# Design review of a nanobody against a DinB family protein

A methionine on a loop was the most distinctive residue of this site on the DinB family protein of *Halalkalibacter oceani*, and every CDR of the starting nanobody reached it. All structures and effects on binding described here were computed, and none has been tested experimentally.

Target sequence: MALVPFSYARKAILQVVTSIDEDKLDFVPAGFANSIRWNVGHLLVIADRNLRHAANYQPVVPDHYTSFFDMGTAPAQWTDEPPSTADLIKYAEAQLEAVERISANGCDLPLAKTFNLRGTTFTTLSDLLGFLSYHEGLHLGACKLIKKNAGA

Starting nanobody: QVQLVESGGGLVQAGGSLRLSCAVSGRTLDIGFMGWFRQAPGKEREFVATIAWEVGNALYADSVKGRFTISRDTAKNMVFLQMNSLKIEDTALYYCAVGFDFHPLYLFSAEEYDYWGQGTQVTVSS

The two are predicted to dock like this:
Amino acid sequence: MALVPFSYARKAILQVVTSIDEDKLDFVPAGFANSIRWNVGHLLVIADRNLRHAANYQPVVPDHYTSFFDMGTAPAQWTDEPPSTADLIKYAEAQLEAVERISANGCDLPLAKTFNLRGTTFTTLSDLLGFLSYHEGLHLGACKLIKKNAGA
Amino acid sequence: QVQLVESGGGLVQAGGSLRLSCAVSGRTLDIGFMGWFRQAPGKEREFVATIAWEVGNALYADSVKGRFTISRDTAKNMVFLQMNSLKIEDTALYYCAVGFDFHPLYLFSAEEYDYWGQGTQVTVSS
Repeated sequence: MALVPFSYARKAILQVVTSIDEDKLDFVPAGFANSIRWNVGHLLVIADRNLRHAANYQPVVPDHYTSFFDMGTAPAQWTDEPPSTADLIKYAEAQLEAVERISANGCDLPLAKTFNLRGTTFTTLSDLLGFLSYHEGLHLGACKLIKKNAGA
Repeated sequence: QVQLVESGGGLVQAGGSLRLSCAVSGRTLDIGFMGWFRQAPGKEREFVATIAWEVGNALYADSVKGRFTISRDTAKNMVFLQMNSLKIEDTALYYCAVGFDFHPLYLFSAEEYDYWGQGTQVTVSS
């Protein structure tokens, strides 16, 4: 079931967040554009946006998160305090619970709204969760590299 | 099968302004980021600005923040760089670049961009 990889990936990134010192969540290695905090927030924003295509999904992430974490943002440009670690964890868990609820009767269900991304058509919840699990994996990899560079 | 053509360079006095344009042709459906880099004589090519194509969010090198603005027109496949309050140290050959990676680790590095224009010269005089 496509839910299992998504849940696994979400839990893995939360383990990285809880295993590193708070003052290192905002570290940006030389040559990198972003931080662990940014990568976690980015996962939430992108997942919330794409999950709007699923039937019965209610967005979980506060709207203002896009100004911090959308594609083309970076910690170096933040003019206000970013969302706290506690809030990021809270919404990451709430979003996983929301995904679990819409998946309760299986993932073969059609999306409420099909969409195309880079020439690939997404028609089922399983297609969408597969993509989101891939996306989680990319940003988990980035977080592991940042953590290694931070000496944590 | 991507071509980028810059225009708008020239000679300008310090404190002046210029607007650079870059037209993109060929493969344009899956652009991730478009950026501007510059290279002064005897120096390495350096990052100036980049824009996330779909959403329009922009990032800038510290040396140009507040003076330069990157923008794009997705209907015309163009990217622009508005350069205000120009300084002598802004003198360089300015390159437009396009990247197809949606999740680049090193967004400020030239390596993350797949195709490049020929460059347009900007010369700032005292």

Residues are numbered sequentially along each chain, with no antibody scheme. At the start, binder F33, A52, V55, N57 and F102 gathered around that methionine, target M71, while binder L59 lay farther along the same target loop. In CDR3, H103 and L105 met a target helix, and Y106 and F108 covered target F32 and A33. Each round mutated the parent sequence, meaning the best design up to that point.

## Round 1: A58G

A58G in CDR2 left predicted affinity about the same, and the parent sequence was kept. The alanine's backbone had hydrogen-bonded to target Q77, whereas glycine only grazed target G72 and Q77, suggesting that this bond contributed little.

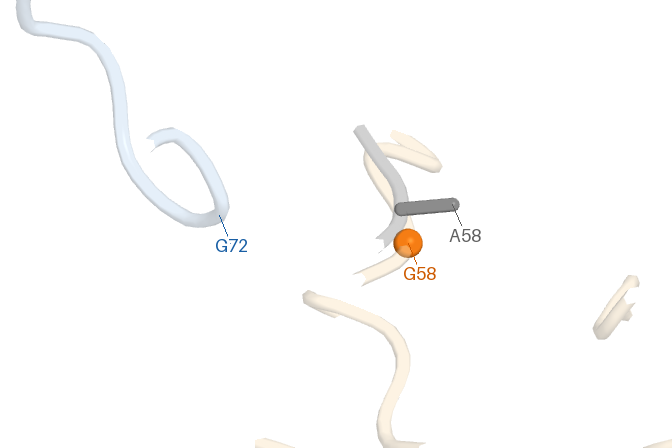
A58G beside target G72, with the old side chain in gray, the new in orange and the target in blue. Only one of the repeated predictions is pictured each time, with dashes for its possible hydrogen bonds; the discussion ignores those that don't recur across predictions.

## Round 2: L59A, F102M and L105I

With L59A, F102M and L105I, the nanobody was a far poorer predicted binder. Binder L59 had rested on target G72, T73, A74 and Q77, binder F102 on target M71 and R118, and binder L105 on target A142. The variant could not be placed reliably. Trimming L59 may have removed useful packing, but its effect was not isolated.

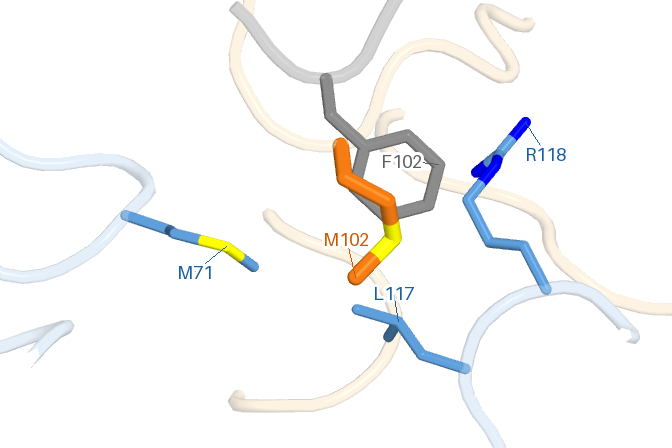
F102M with target M71, L117 and R118.

## Round 3: F108M

F108M in CDR3 underperformed the parent sequence in silico. Methionine still touched target A33. Elsewhere, binder F100 gained a backbone hydrogen bond to target R118, and binder F102 lost contact with target M71. A rigid ring may have seated CDR3 better than a flexible chain did.

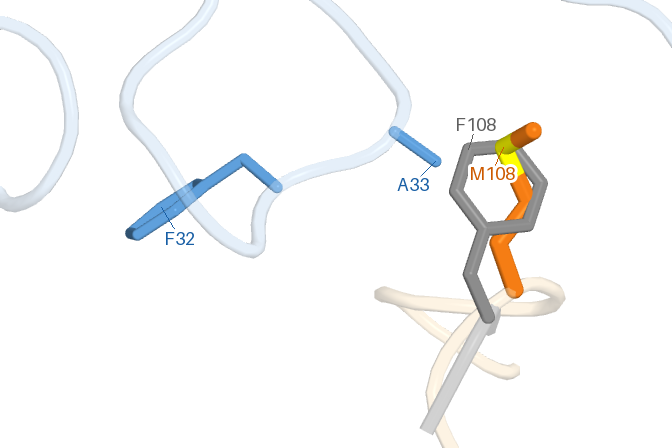
F108M next to target F32 and A33.

## Round 4: G32A, F33L and F108V

Together, G32A, F33L and F108V were predicted to diminish binding greatly. In CDR1, G32 had brushed target M71 and F33 had lain against target M71 and G72, while binder F108 had covered target A33. No dependable pose emerged. Losing both aromatic rings was a plausible cause, though the added methyl at position 32 could also have mattered.

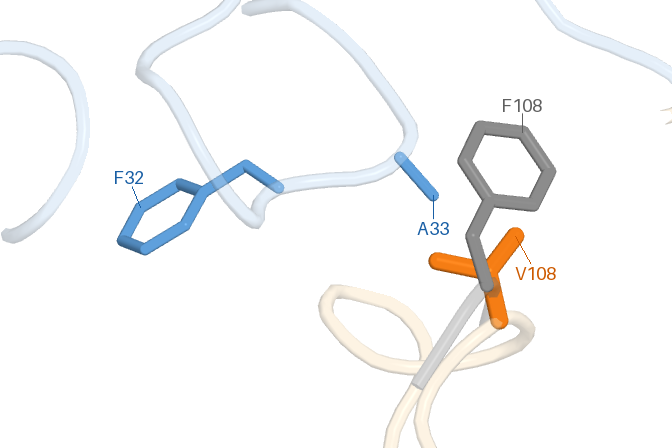
F108V near target F32 and A33.

## Round 5: V55M

The predicted effect of V55M in CDR2 was strongly negative. Valine had nestled against target M71, and with methionine the binding mode became uncertain. Both side chains are hydrophobic, so length or shape was the likelier problem.

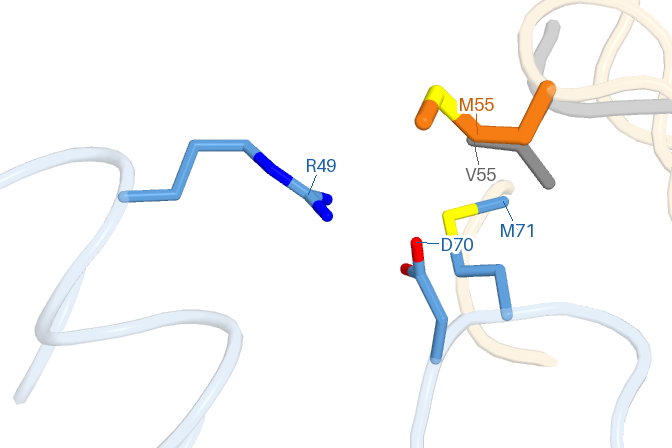
V55M with target R49, D70 and M71.

## Round 6: L59M

Predicted affinity decreased with L59M. Methionine kept leucine's contacts with target G72 and Q77 but lost those with T73 and A74. Binder L105 gained a contact with target F32, apparently too little to compensate. Branched leucine seemed to fit this loop more fully.

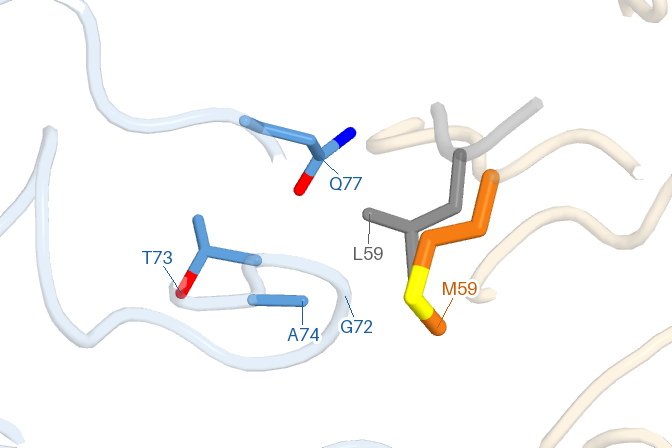
L59M alongside target G72, T73, A74 and Q77.

## Round 7: V55L

V55L gave a much poorer predicted binder. Valine's packing against target M71 gave way to a complex that could not be modeled with confidence. Leucine is just one carbon larger and branches farther from the backbone, which pointed to a tight steric limit.

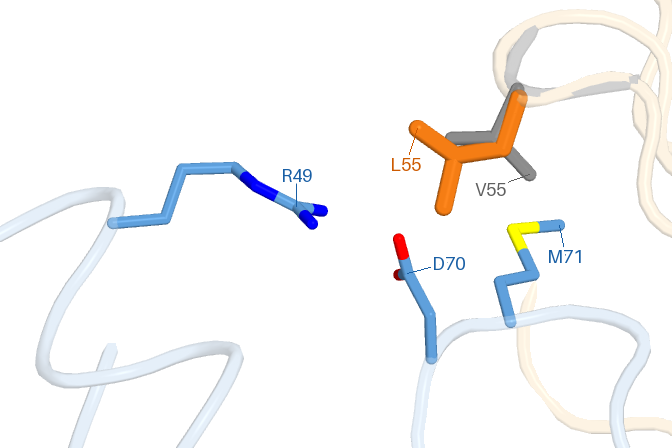
V55L, laid onto the earlier design's pose, with target R49, D70 and M71.

## Round 8: N57V, L59T and F102Y

The combination of N57V, L59T and F102Y underperformed badly in silico. Binder N57 had hydrogen-bonded to the backbone of target M71 and touched target G72, and a valine side chain cannot form such a bond. Threonine also offered the loop less nonpolar surface than leucine, and tyrosine added a hydroxyl near target M71 and R118. With no trustworthy pose, these possible causes remained unresolved.

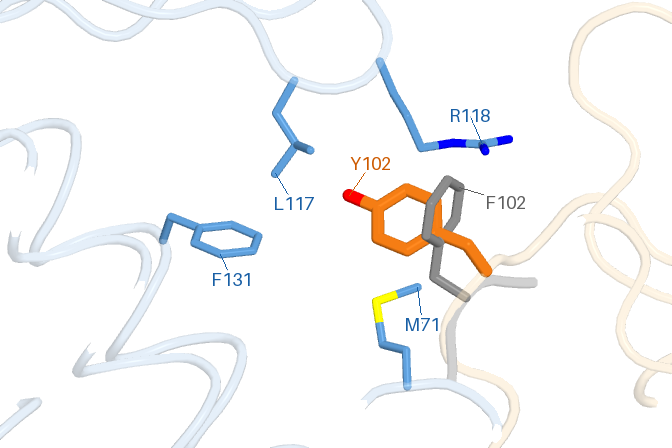
F102Y among target M71, L117, R118 and F131.

## Round 9: F102W

The predicted effect of F102W was roughly neutral, so the parent sequence stayed. Tryptophan kept the contact with target R118 and exchanged target M71 for F131, while binder L105 picked up target F32. The position seemed to have room for a larger ring without profiting from it.

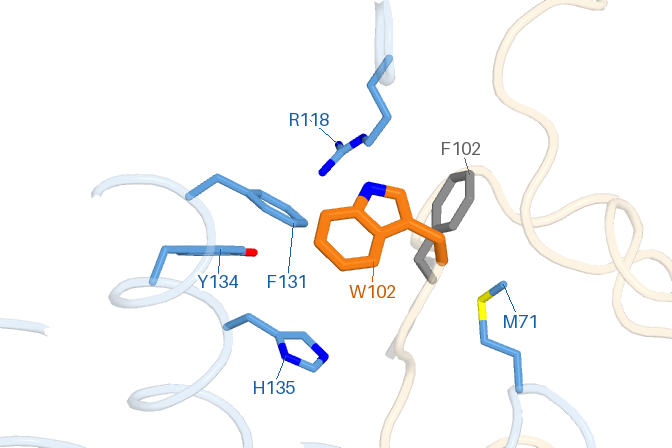
F102W with target M71, R118, F131, Y134 and H135.

## Round 10: V55H

V55H was predicted to diminish binding sharply. A polar ring replaced the valine that had touched target M71, and no clear binding mode remained. As with methionine and leucine, the simplest inference was that the side chain was too large.

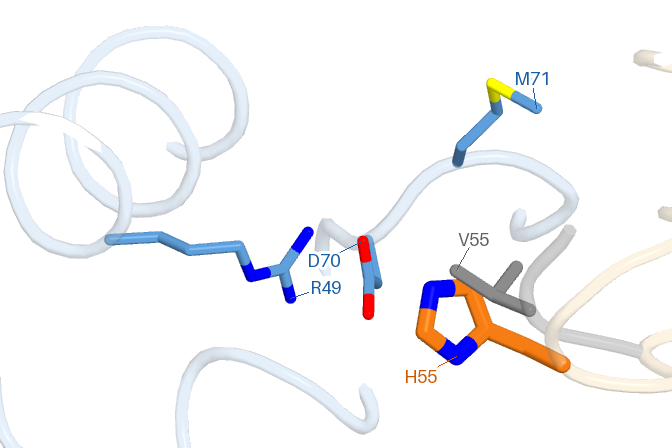
V55H beside target R49, D70 and M71.

## Round 11: A52Y, L59Y and H103W

Predicted affinity decreased steeply with A52Y, L59Y and H103W. Binder A52 had sat against target M71, binder L59 along the adjoining loop, and binder H103 against target H135 and L138. Each mutation added bulk, so crowding at any of these positions could explain why the variant found no convincing pose.

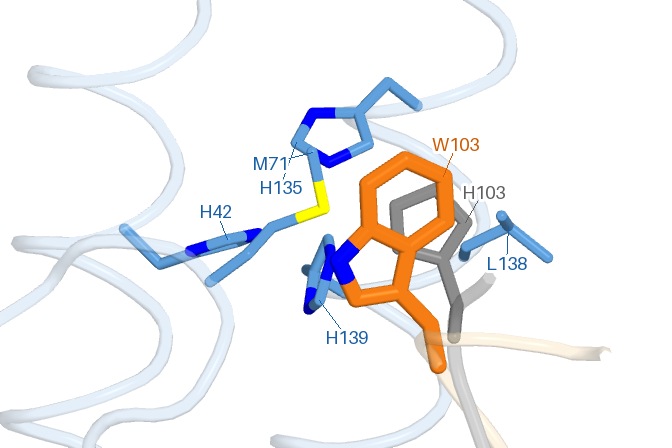
H103W with target H42, M71, H135, L138 and H139.

## Round 12: N57S, F102E and H103T

N57S, F102E and H103T had a strongly negative predicted effect. The placement of the variant was unreliable, so its contacts were unknown. Serine may have been too short to reach the backbone of target M71. The other mutations removed rings that had packed on target M71, R118, H135 and L138, and any attraction between the new glutamate and target R118 was apparently insufficient.

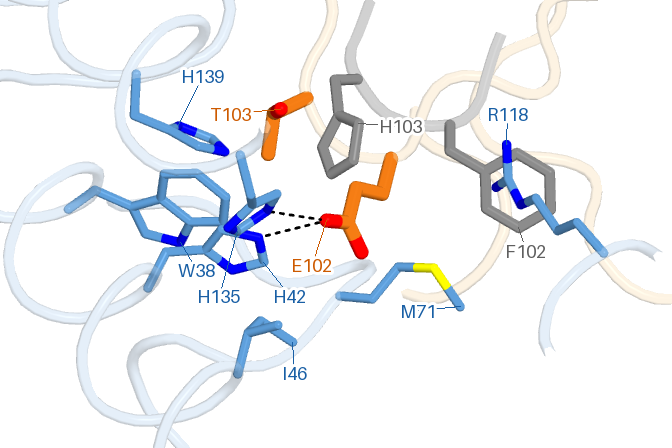
F102E and H103T with target W38, H42, I46, M71, R118, H135 and H139.

## Round 13: D30W, F102Y and H103L

The variant carrying D30W, F102Y and H103L was a far poorer predicted binder. Binder D30 had only skimmed target R118, while binder F102 and H103 had spanned target M71, R118, H135 and L138. No reliable complex resulted, and the old contacts did not reveal which mutation was responsible.

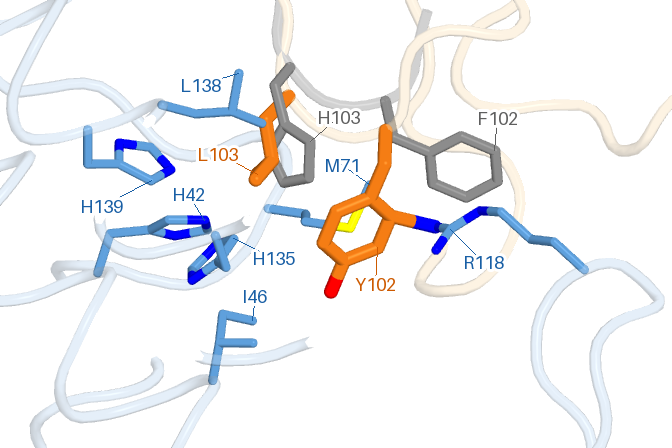
H103L and F102Y with target H42, I46, M71, R118, H135, L138 and H139.

## Round 14: L59N

L59N underperformed by a wide margin in silico. Leucine had covered target G72, T73, A74 and Q77, and with asparagine the pose became uncertain. The two are similar in size, so this result and L59M together suggested a need for both hydrophobicity and leucine's shape.

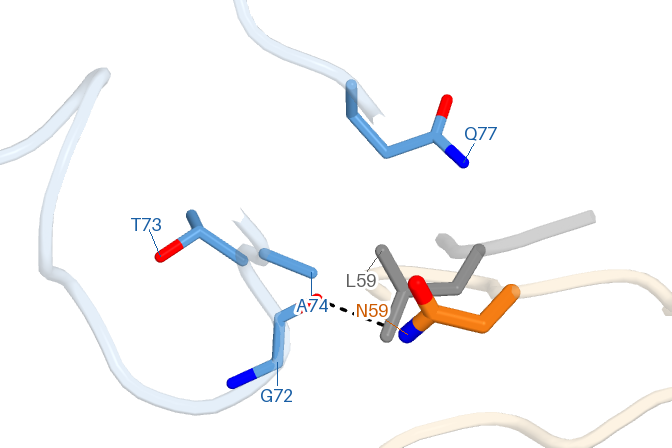
L59N near target G72, T73, A74 and Q77.

## Round 15: F100E, H103F and Y106F

Together, F100E, H103F and Y106F were predicted to boost binding, and the variant became the parent sequence. Where histidine had touched target H135 and L138, binder F103 packed against target I46, M71, F131 and H135. Binder position 100 still only grazed target R118, and position 106 stayed on target F32. New contacts also joined binder V55, F102 and L105 to target D70, L117 and L138, respectively.

Phenylalanine appeared to suit the largely nonpolar surface between the target's helices and its methionine loop. That made H103F a plausible contributor, although no variant tested it alone.

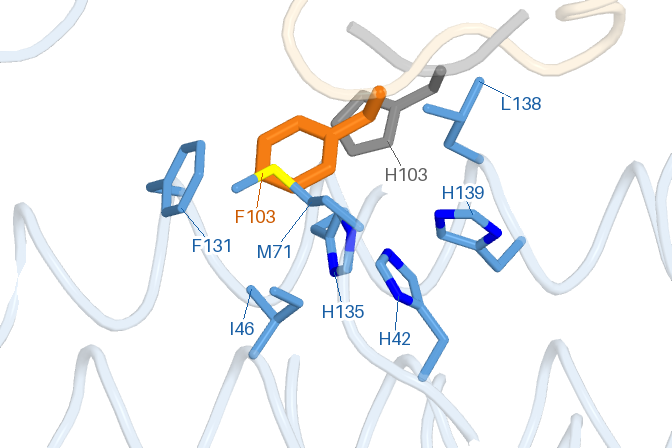
H103F among target H42, I46, M71, F131, H135, L138 and H139.

## Round 16: F102M

F102M gave a better predicted binder and was carried forward. Like phenylalanine, methionine lay against target L117 and R118, and binder E54 gained a contact with target M71. A flexible chain may have fitted more easily beside binder F103. The same mutation had been part of the loss in round 2, but with other mutations and a different parent sequence.

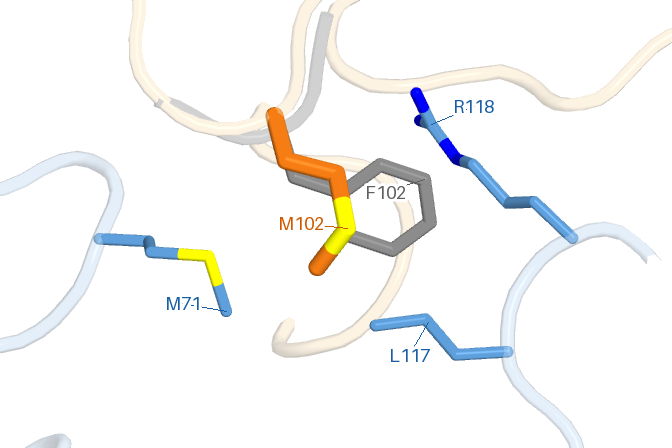
F102M beside target M71, L117 and R118.

## Round 17: V55T, G99H and E100R

Predicted affinity increased with V55T, G99H and E100R, and all three entered the parent sequence. Binder V55 had touched target D70 and M71. Threonine gave up the former, kept the latter and added a hydrogen bond to the backbone of target M71. Its valine-like shape probably let it fit where larger residues had not.

Binder position 99 made no steady target contact before or after, and binder R100 retained the backbone hydrogen bond to target R118 that E100 made in the parent sequence. The new bond at position 55 was the most visible change, but the gain could not be assigned to it alone.

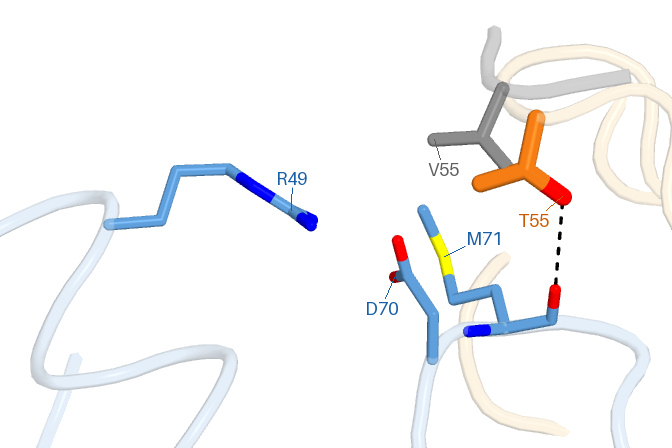
V55T with target R49, D70 and M71.

## Round 18: E54D, T55M and F108I

The predicted effect of E54D, T55M and F108I was strongly negative, and the parent sequence was retained. Binder E54 and T55 had both engaged target M71, and binder F108 had covered target F32 and A33. The variant had no dependable pose. Methionine removed threonine's hydroxyl and repeated the bulk tried in round 5, though the shorter acid and the lost ring may have contributed.

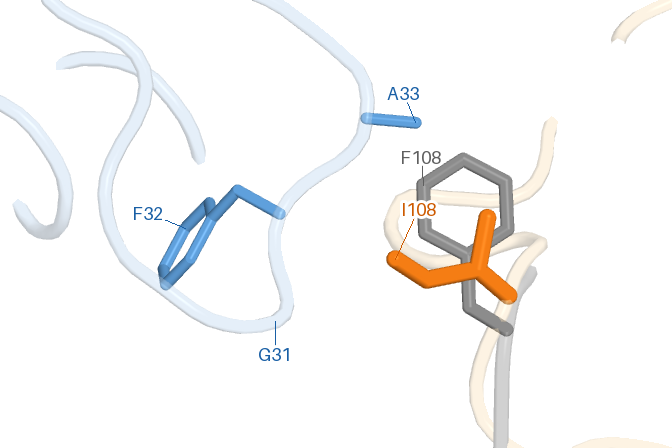
F108I next to target G31, F32 and A33.

## The final design

The best design came from round 17 and was a far better predicted binder than the starting nanobody, with a confidently modeled interface. Relative to the start, it carried V55T, G99H, F100R, F102M, H103F and Y106F.

Final sequence: QVQLVESGGGLVQAGGSLRLSCAVSGRTLDIGFMGWFRQAPGKEREFVATIAWETGNALYADSVKGRFTISRDTAKNMVFLQMNSLKIEDTALYYCAVHRDMFPLFLFSAEEYDYWGQGTQVTVSS

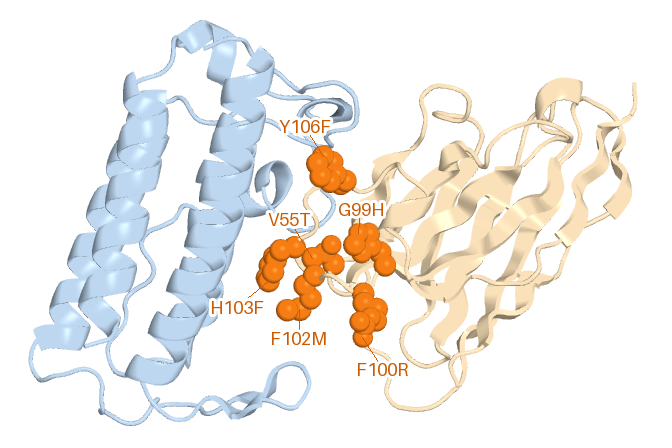
The final complex, with the target in pale blue, the binder in pale orange and side chains that differ from the start as orange spheres.

## What this target wants from a binder

Around target M71, the predictions favored a compact CDR2 that packed against the side chain and hydrogen-bonded to its backbone. Binder position 55 did best with a small, beta-branched residue, valine or threonine, and position 59 with leucine. Binder F33, A52 and N57 also held this loop, though they were only ever changed alongside other residues.

In CDR3, the favored design had phenylalanine at 103, between target M71 and the helices, and methionine at 102, against target L117 and R118. Aromatic rings at binder 106 and 108 covered target F32 and A33.

The predictions argued most directly against methionine, leucine or histidine at binder 55, asparagine or methionine at 59, and methionine at 108. The other losses came from combined mutations and were weaker evidence against any single side chain.